Nanobody mutations against a bacterial SCP orthologue domain

The target is a bacterial SCP orthologue domain-containing protein.

Target sequence: MPRRTIDDGDGRSALAAVQGGSTARADVATAVRWTLQRLAEDVPGNSVEVRVPPYAAVQAIPGPRHTRGTPPNVVETDAATWIALATGTLRWDEAVEAARVSASGSRADLTEFLPVRLAG

Starting nanobody, numbered sequentially along its chain: QWQLVESGGGLVQAGGSLRLSCTASGFTFPLTLMGWYRQTAGNEREWVALITNFGSTLYADSVKGRFTISRDNAKNTVYLQMNSLKPEDTAVYYCTAVTNGSGRGRYDYWGQGTPVTVSS

Modelled complex:
Amino acid sequence: MPRRTIDDGDGRSALAAVQGGSTARADVATAVRWTLQRLAEDVPGNSVEVRVPPYAAVQAIPGPRHTRGTPPNVVETDAATWIALATGTLRWDEAVEAARVSASGSRADLTEFLPVRLAG
Amino acid sequence: QWQLVESGGGLVQAGGSLRLSCTASGFTFPLTLMGWYRQTAGNEREWVALITNFGSTLYADSVKGRFTISRDNAKNTVYLQMNSLKPEDTAVYYCTAVTNGSGRGRYDYWGQGTPVTVSS
Repeated sequence: MPRRTIDDGDGRSALAAVQGGSTARADVATAVRWTLQRLAEDVPGNSVEVRVPPYAAVQAIPGPRHTRGTPPNVVETDAATWIALATGTLRWDEAVEAARVSASGSRADLTEFLPVRLAG
Repeated sequence: QWQLVESGGGLVQAGGSLRLSCTASGFTFPLTLMGWYRQTAGNEREWVALITNFGSTLYADSVKGRFTISRDNAKNTVYLQMNSLKPEDTAVYYCTAVTNGSGRGRYDYWGQGTPVTVSS
């Protein structure tokens, strides 16, 4: 039953609300879920799991999964960090240096895929 | 300088439990992951569990439901509770810690290892 997708209109509205200062759980959840959905649509694959608890996780990015005996490629952030990365107000390398992300596997690096394409 | 100090290994009967701990000290840069690998004689180290600095956990399939990783951030200590132990869990268990900062990319740091023997 994971066929629910967020319309771009709804996603953009929630994101605008959050960027304007909203901390409402529904706005934050919709903004996170939509931006993750857009990442997975723009760069489809199963090599990296991107988690933003408690709101959502997606699989994205082409390439091999992980090698047996090694951890999977998982990126984890909080909602504020993810939204900043997705919109480009924070760069991936800045988030890494500040320890605002956890990246478990060798391919858990979103540098080439951020910011997410959110326009149009 | 930095240290990873492991404890809690030993001899236990099959079906028994052990709790490993690992304390990180002296790191001058942030750690984003801590966890455990294990190694049997003649084999490569294999991943067991990881915990993020947000508290999310990842487990190898062979230990899911039996092992629990947890973290005390105030003490920079990670624990591995190992229940329902089997002889195939016999290995040297290594604490690992990961940094993503300092401009050098990812570094994995290792403890000296604590041996665990599970007898039948």

All structures and binding outcomes here are computed rather than measured.

Problem. The starting design is the first parent. What happens on mutating its framework leucine 58 to glutamate?

Solution. Predicted binding is stronger, and this mutant becomes the parent. Leu58 rests against target Val74, whereas Glu58 meets target Pro72 and forms a salt bridge with target Arg51. Binder Phe54 also gains contact with target Ser102. The new charge pair is the likeliest source of the improvement.

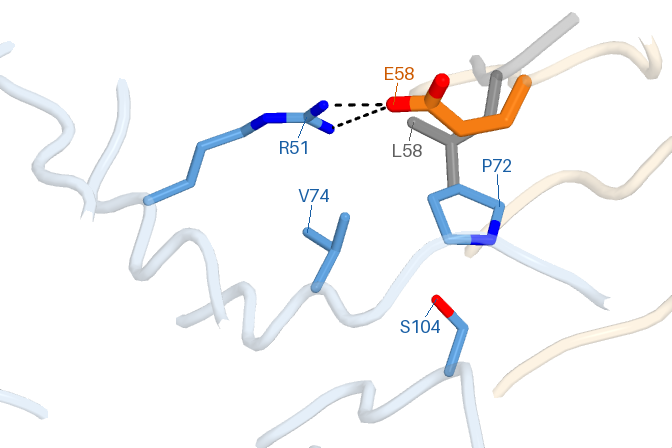
Leucine 58 to glutamate, with the old side chain gray, the new one orange, and target Arg51, Pro72 and Val74 blue. Only one of the repeated predictions is pictured each time, with dashes for its possible hydrogen bonds; a bond that most other predictions lack is treated as absent in the text.

Problem. What if the same position goes from glutamate 58 to tyrosine?

Solution. The predicted effect is strongly negative, so Glu58 stays. No reliable bound arrangement emerges. Tyrosine is bulky and neutral, and probably cannot replace the carboxylate that pairs with target Arg51.

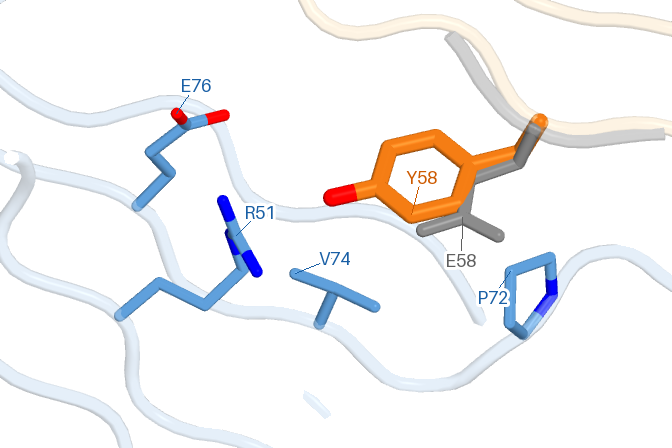
Glutamate 58 to tyrosine, near target Arg51, Pro72, Val74 and Glu76.

Problem. In CDR1, how does proline 30 to glutamate fare?

Solution. Predicted binding is about the same, and the parent is kept. Pro30 lies against target Ala99, while Glu30 finds no lasting partner. The binder shifts: its Thr32 loses contact with target Ala99, and its Thr32 and Asn53 lose hydrogen bonds to target Ser102. Asn53 instead bonds to the backbone of target Ala99, which may compensate.

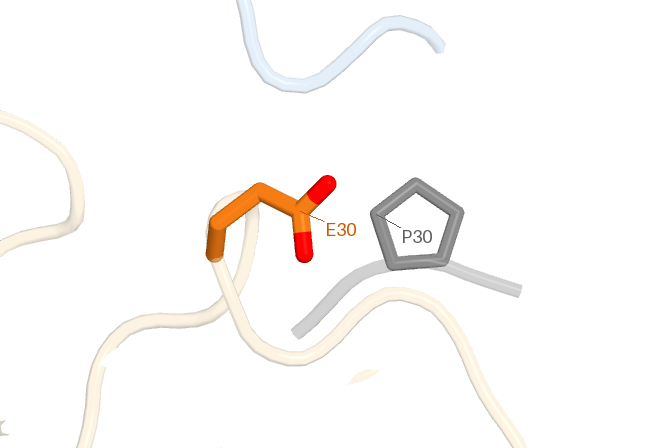
Proline 30 to glutamate, with no target residue close enough to draw.

Problem. What does arginine 106 to isoleucine do in CDR3?

Solution. It is expected to hurt greatly, and Arg106 is retained. The arginine touches target Ser104 and hydrogen bonds to the backbone of target Gly105 and Ala108. An isoleucine side chain cannot donate such bonds, which may be why the mutant cannot be placed with confidence.

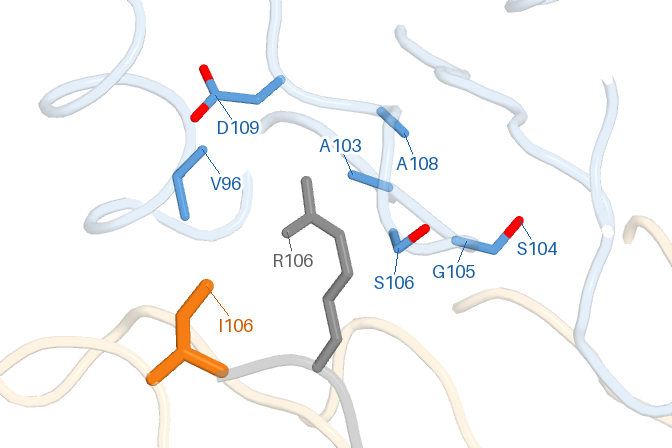
Arginine 106 to isoleucine, drawn in the parent's pose near target Ser104, Gly105 and Ala108.

Problem. Also in CDR3, how does asparagine 100 to phenylalanine compare with the parent?

Solution. This mutant is a far better predicted binder and takes over as parent. Both side chains contact Val96 on a target helix, but a large nonpolar ring plausibly covers the valine better than a polar amide does. Meanwhile, binder Asn53 trades its hydrogen bond with target Ser102 for one with the backbone of target Ala99.

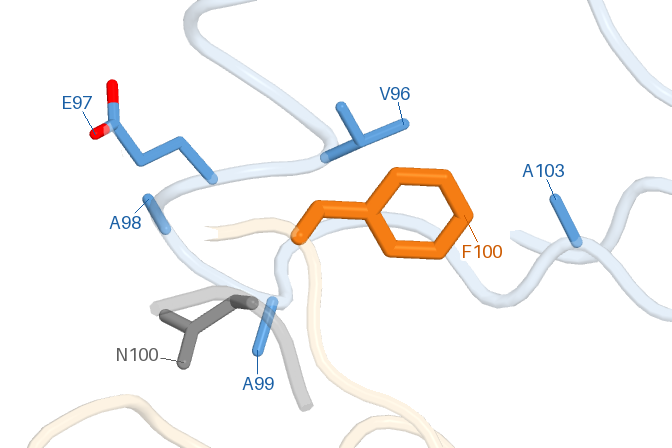
Asparagine 100 to phenylalanine, beside target Val96, Glu97, Ala99 and Ala103.

Problem. What follows from changing CDR3 arginine 104 to glycine?

Solution. The mutation is predicted to boost binding and is carried forward. Arg104 has no consistent target contact, and Gly104 only grazes target Asp93, Val96 and Glu97. These contacts explain little, though glycine's flexibility may let the loop settle beside the helix.

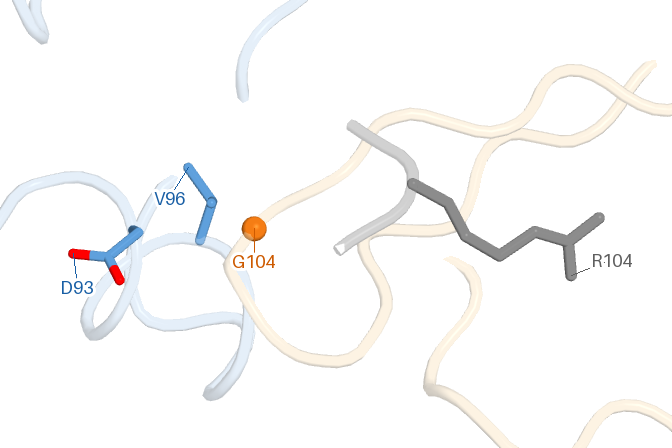
Arginine 104 to glycine, with target Asp93 and Val96.

Problem. In CDR2, what is the effect of serine 56 to asparagine?

Solution. Predicted binding is weaker, so Ser56 remains. Either residue hydrogen bonds to target Glu76. Binder Leu50 gains contacts with target Pro71 and Ser104, but binder Phe54 leaves target Thr77, and binder Arg106 loses a bond to the backbone of target Ala103. The longer side chain may nudge the interface out of its preferred fit.

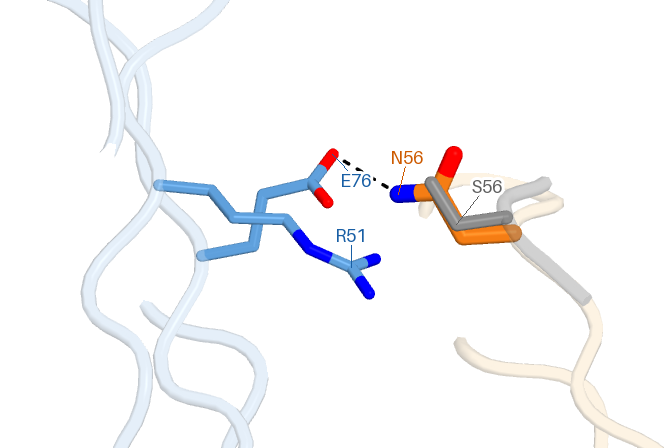
Serine 56 to asparagine, near target Arg51 and Glu76.

Problem. How does the binder respond to threonine 32 to leucine in CDR1?

Solution. The predicted effect is negative, and the mutation is dropped. Both residues sit against target Ala99, and binder Leu50 gains contact with target Pro71, so the contacts do not account for the decline.

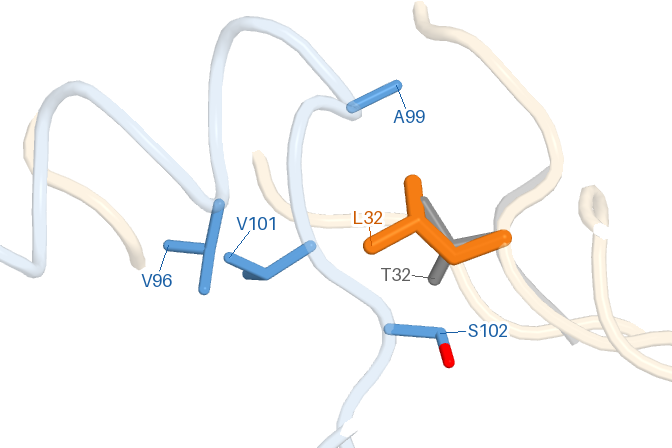
Threonine 32 to leucine, with target Val96, Ala99, Val101 and Ser102.

Problem. What comes of glycine 101 to asparagine in CDR3?

Solution. The predicted effect is neutral, and the parent stands. Either residue merely brushes target Glu97, suggesting that the added amide has little to engage. Binder Leu50 picks up contact with target Pro71 without evident benefit.

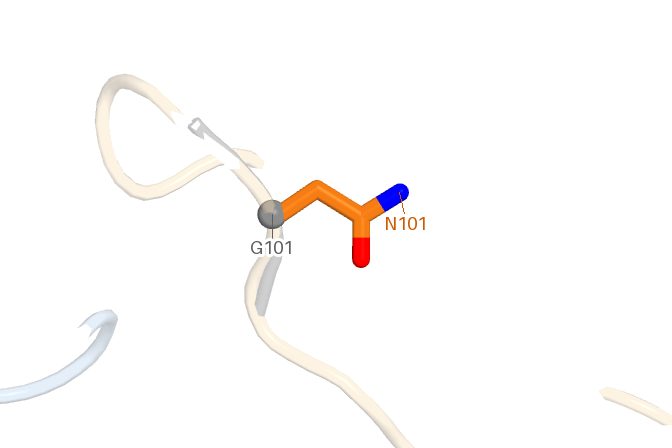
Glycine 101 to asparagine, with no target residue within drawing range.

Problem. Next along the binder's loop, what about serine 102 to arginine?

Solution. Predicted binding is essentially unchanged, so the serine stays. It scarcely reaches target Glu97, while arginine makes fuller contact. Despite the opposite charges, no salt bridge appears, which may explain the lack of a gain.

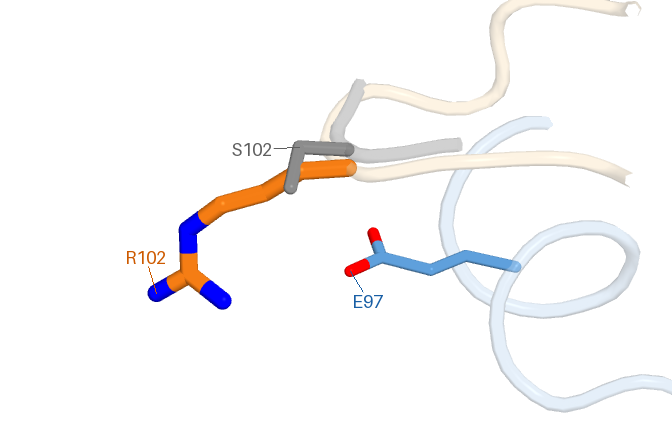
Binder serine 102 to arginine, beside target Glu97.

Problem. How does asparagine 53 to aspartate play out in CDR2?

Solution. It is predicted to diminish binding sharply and is not adopted. Asn53 hydrogen bonds to the backbone of target Ala99, whereas the mutant yields no dependable complex. Aspartate has a similar shape but lacks the amide's hydrogen bond donor, and its negative charge would probably sit poorly against a backbone carbonyl.

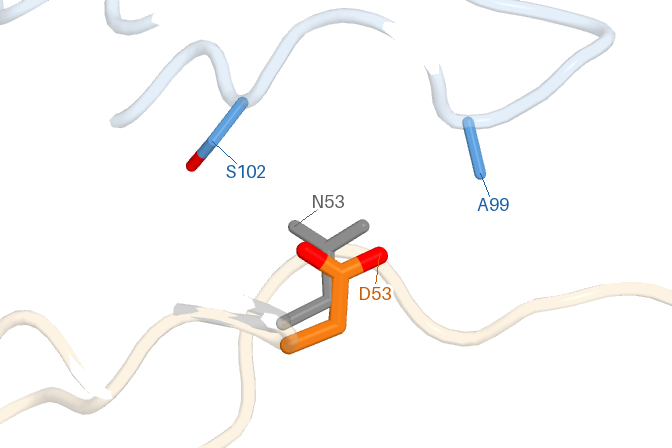
Asparagine 53 to aspartate, drawn in the parent's pose near target Ala99 and Ser102.

Problem. Back in the framework, what does glutamate 58 to tryptophan do?

Solution. The mutant is a much poorer predicted binder, and Glu58 is kept. The glutamate pairs with target Arg51 and touches target Pro72, but with tryptophan the binder's placement is uncertain. Lost charge and added bulk may both contribute.

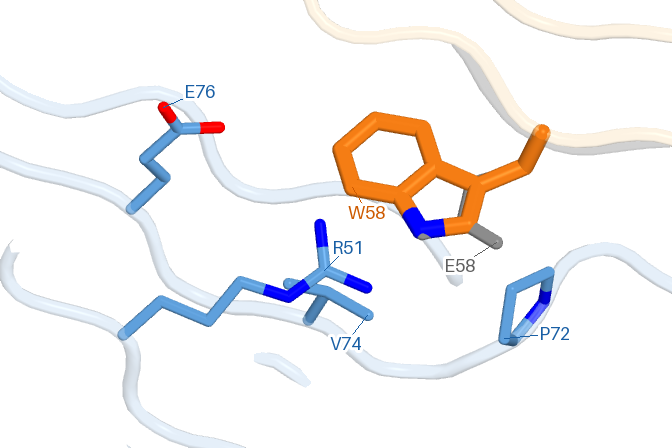
Glutamate 58 to tryptophan, drawn in the parent's pose near target Arg51, Pro72, Val74 and Glu76.

Problem. What is predicted for CDR3 glycine 104 to proline?

Solution. Predicted binding is far weaker, so Gly104 stays. Its light contacts with target Asp93, Val96 and Glu97 disappear, as does the backbone hydrogen bond from binder Gly103 to target Glu97. Proline's ring restricts the backbone and may forbid a loop shape that glycine allows.

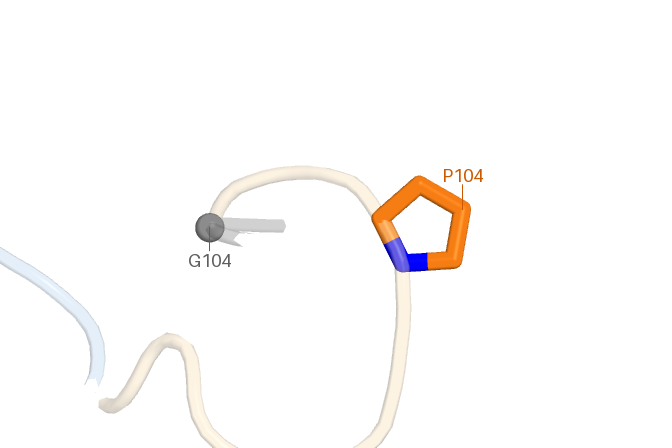
Glycine 104 to proline, with no target residue near enough to show.

Problem. Elsewhere in CDR3, how does phenylalanine 100 to tyrosine fare?

Solution. It is expected neither to help nor to hurt, and Phe100 remains. Both rings lie against target Val96. Tyrosine adds a hydrogen bond to the backbone of target Ala103, perhaps only repaying the cost of taking its hydroxyl out of water. The shared ring appears to matter most.

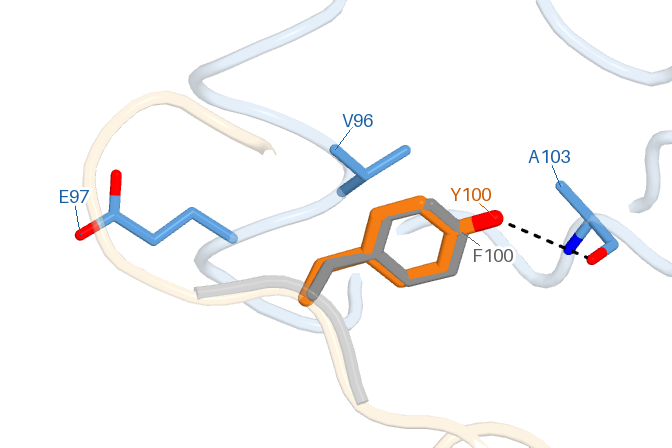
Phenylalanine 100 to tyrosine, with target Val96, Glu97 and Ala103.

Problem. What happens with phenylalanine 54 to leucine in CDR2?

Solution. This is expected to hurt, and the parent is retained. Phe54 spans target Glu76, Thr77, Val101 and Ser102, of which leucine keeps only Glu76 and Ser102. Binder Leu50 gains contact with target Ser104, apparently too little to replace the broad ring's coverage.

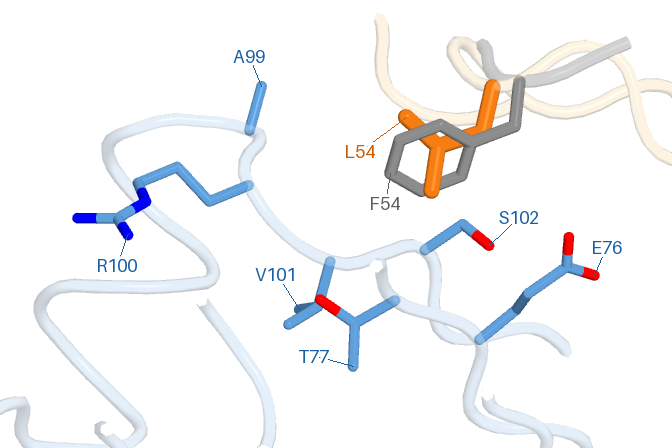
Phenylalanine 54 to leucine, among target Glu76, Thr77, Val101 and Ser102.

Problem. With Phe100 and Gly104 now in the parent, what does glutamate 58 to tyrosine do?

Solution. The predicted effect is again strongly negative, and Glu58 stays. The mutant has no convincing position on the target, suggesting that the altered CDR3 cannot make up for losing the salt bridge to target Arg51.

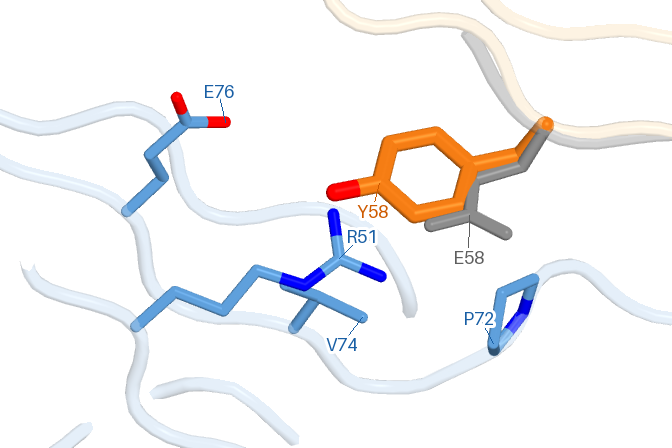
Glutamate 58 to tyrosine, drawn in the current parent's pose near target Arg51, Pro72, Val74 and Glu76.

The top-ranked design in this series combines leucine 58 to glutamate, asparagine 100 to phenylalanine and arginine 104 to glycine. It is a far better predicted binder than the starting design, and its interface is modelled with confidence.

Final sequence: QWQLVESGGGLVQAGGSLRLSCTASGFTFPLTLMGWYRQTAGNEREWVALITNFGSTEYADSVKGRFTISRDNAKNTVYLQMNSLKPEDTAVYYCTAVTFGSGGGRYDYWGQGTPVTVSS

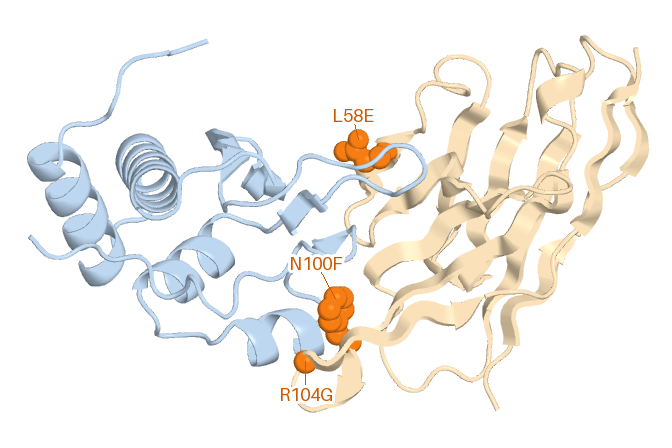
The whole final complex, with the target pale blue, the binder pale orange and the side chains that differ from the start as orange spheres.

Against this target, the predictions favor a binder with well-matched polar side chains: glutamate at 58 for target Arg51, a small serine at 56 for target Glu76, and hydrogen bond donors for the target backbone, namely asparagine at 53 and arginine at 106. They also favor aromatic rings, with phenylalanine or tyrosine at 100 against target Val96 and phenylalanine at 54 reaching target Thr77 and Val101. Flexible glycine is preferred at binder position 104. Binder Trp47 lies along the target loop from Gly69 to Pro72, though no mutant tests its importance.

The predictions argue most strongly against bulky aromatics at binder position 58, aspartate at 53, isoleucine at 106 and proline at 104. They also disfavor leucine at 32 or 54 and asparagine at 56. Binder positions 30, 101 and 102 tolerate the substitutions tried, with no predicted gain.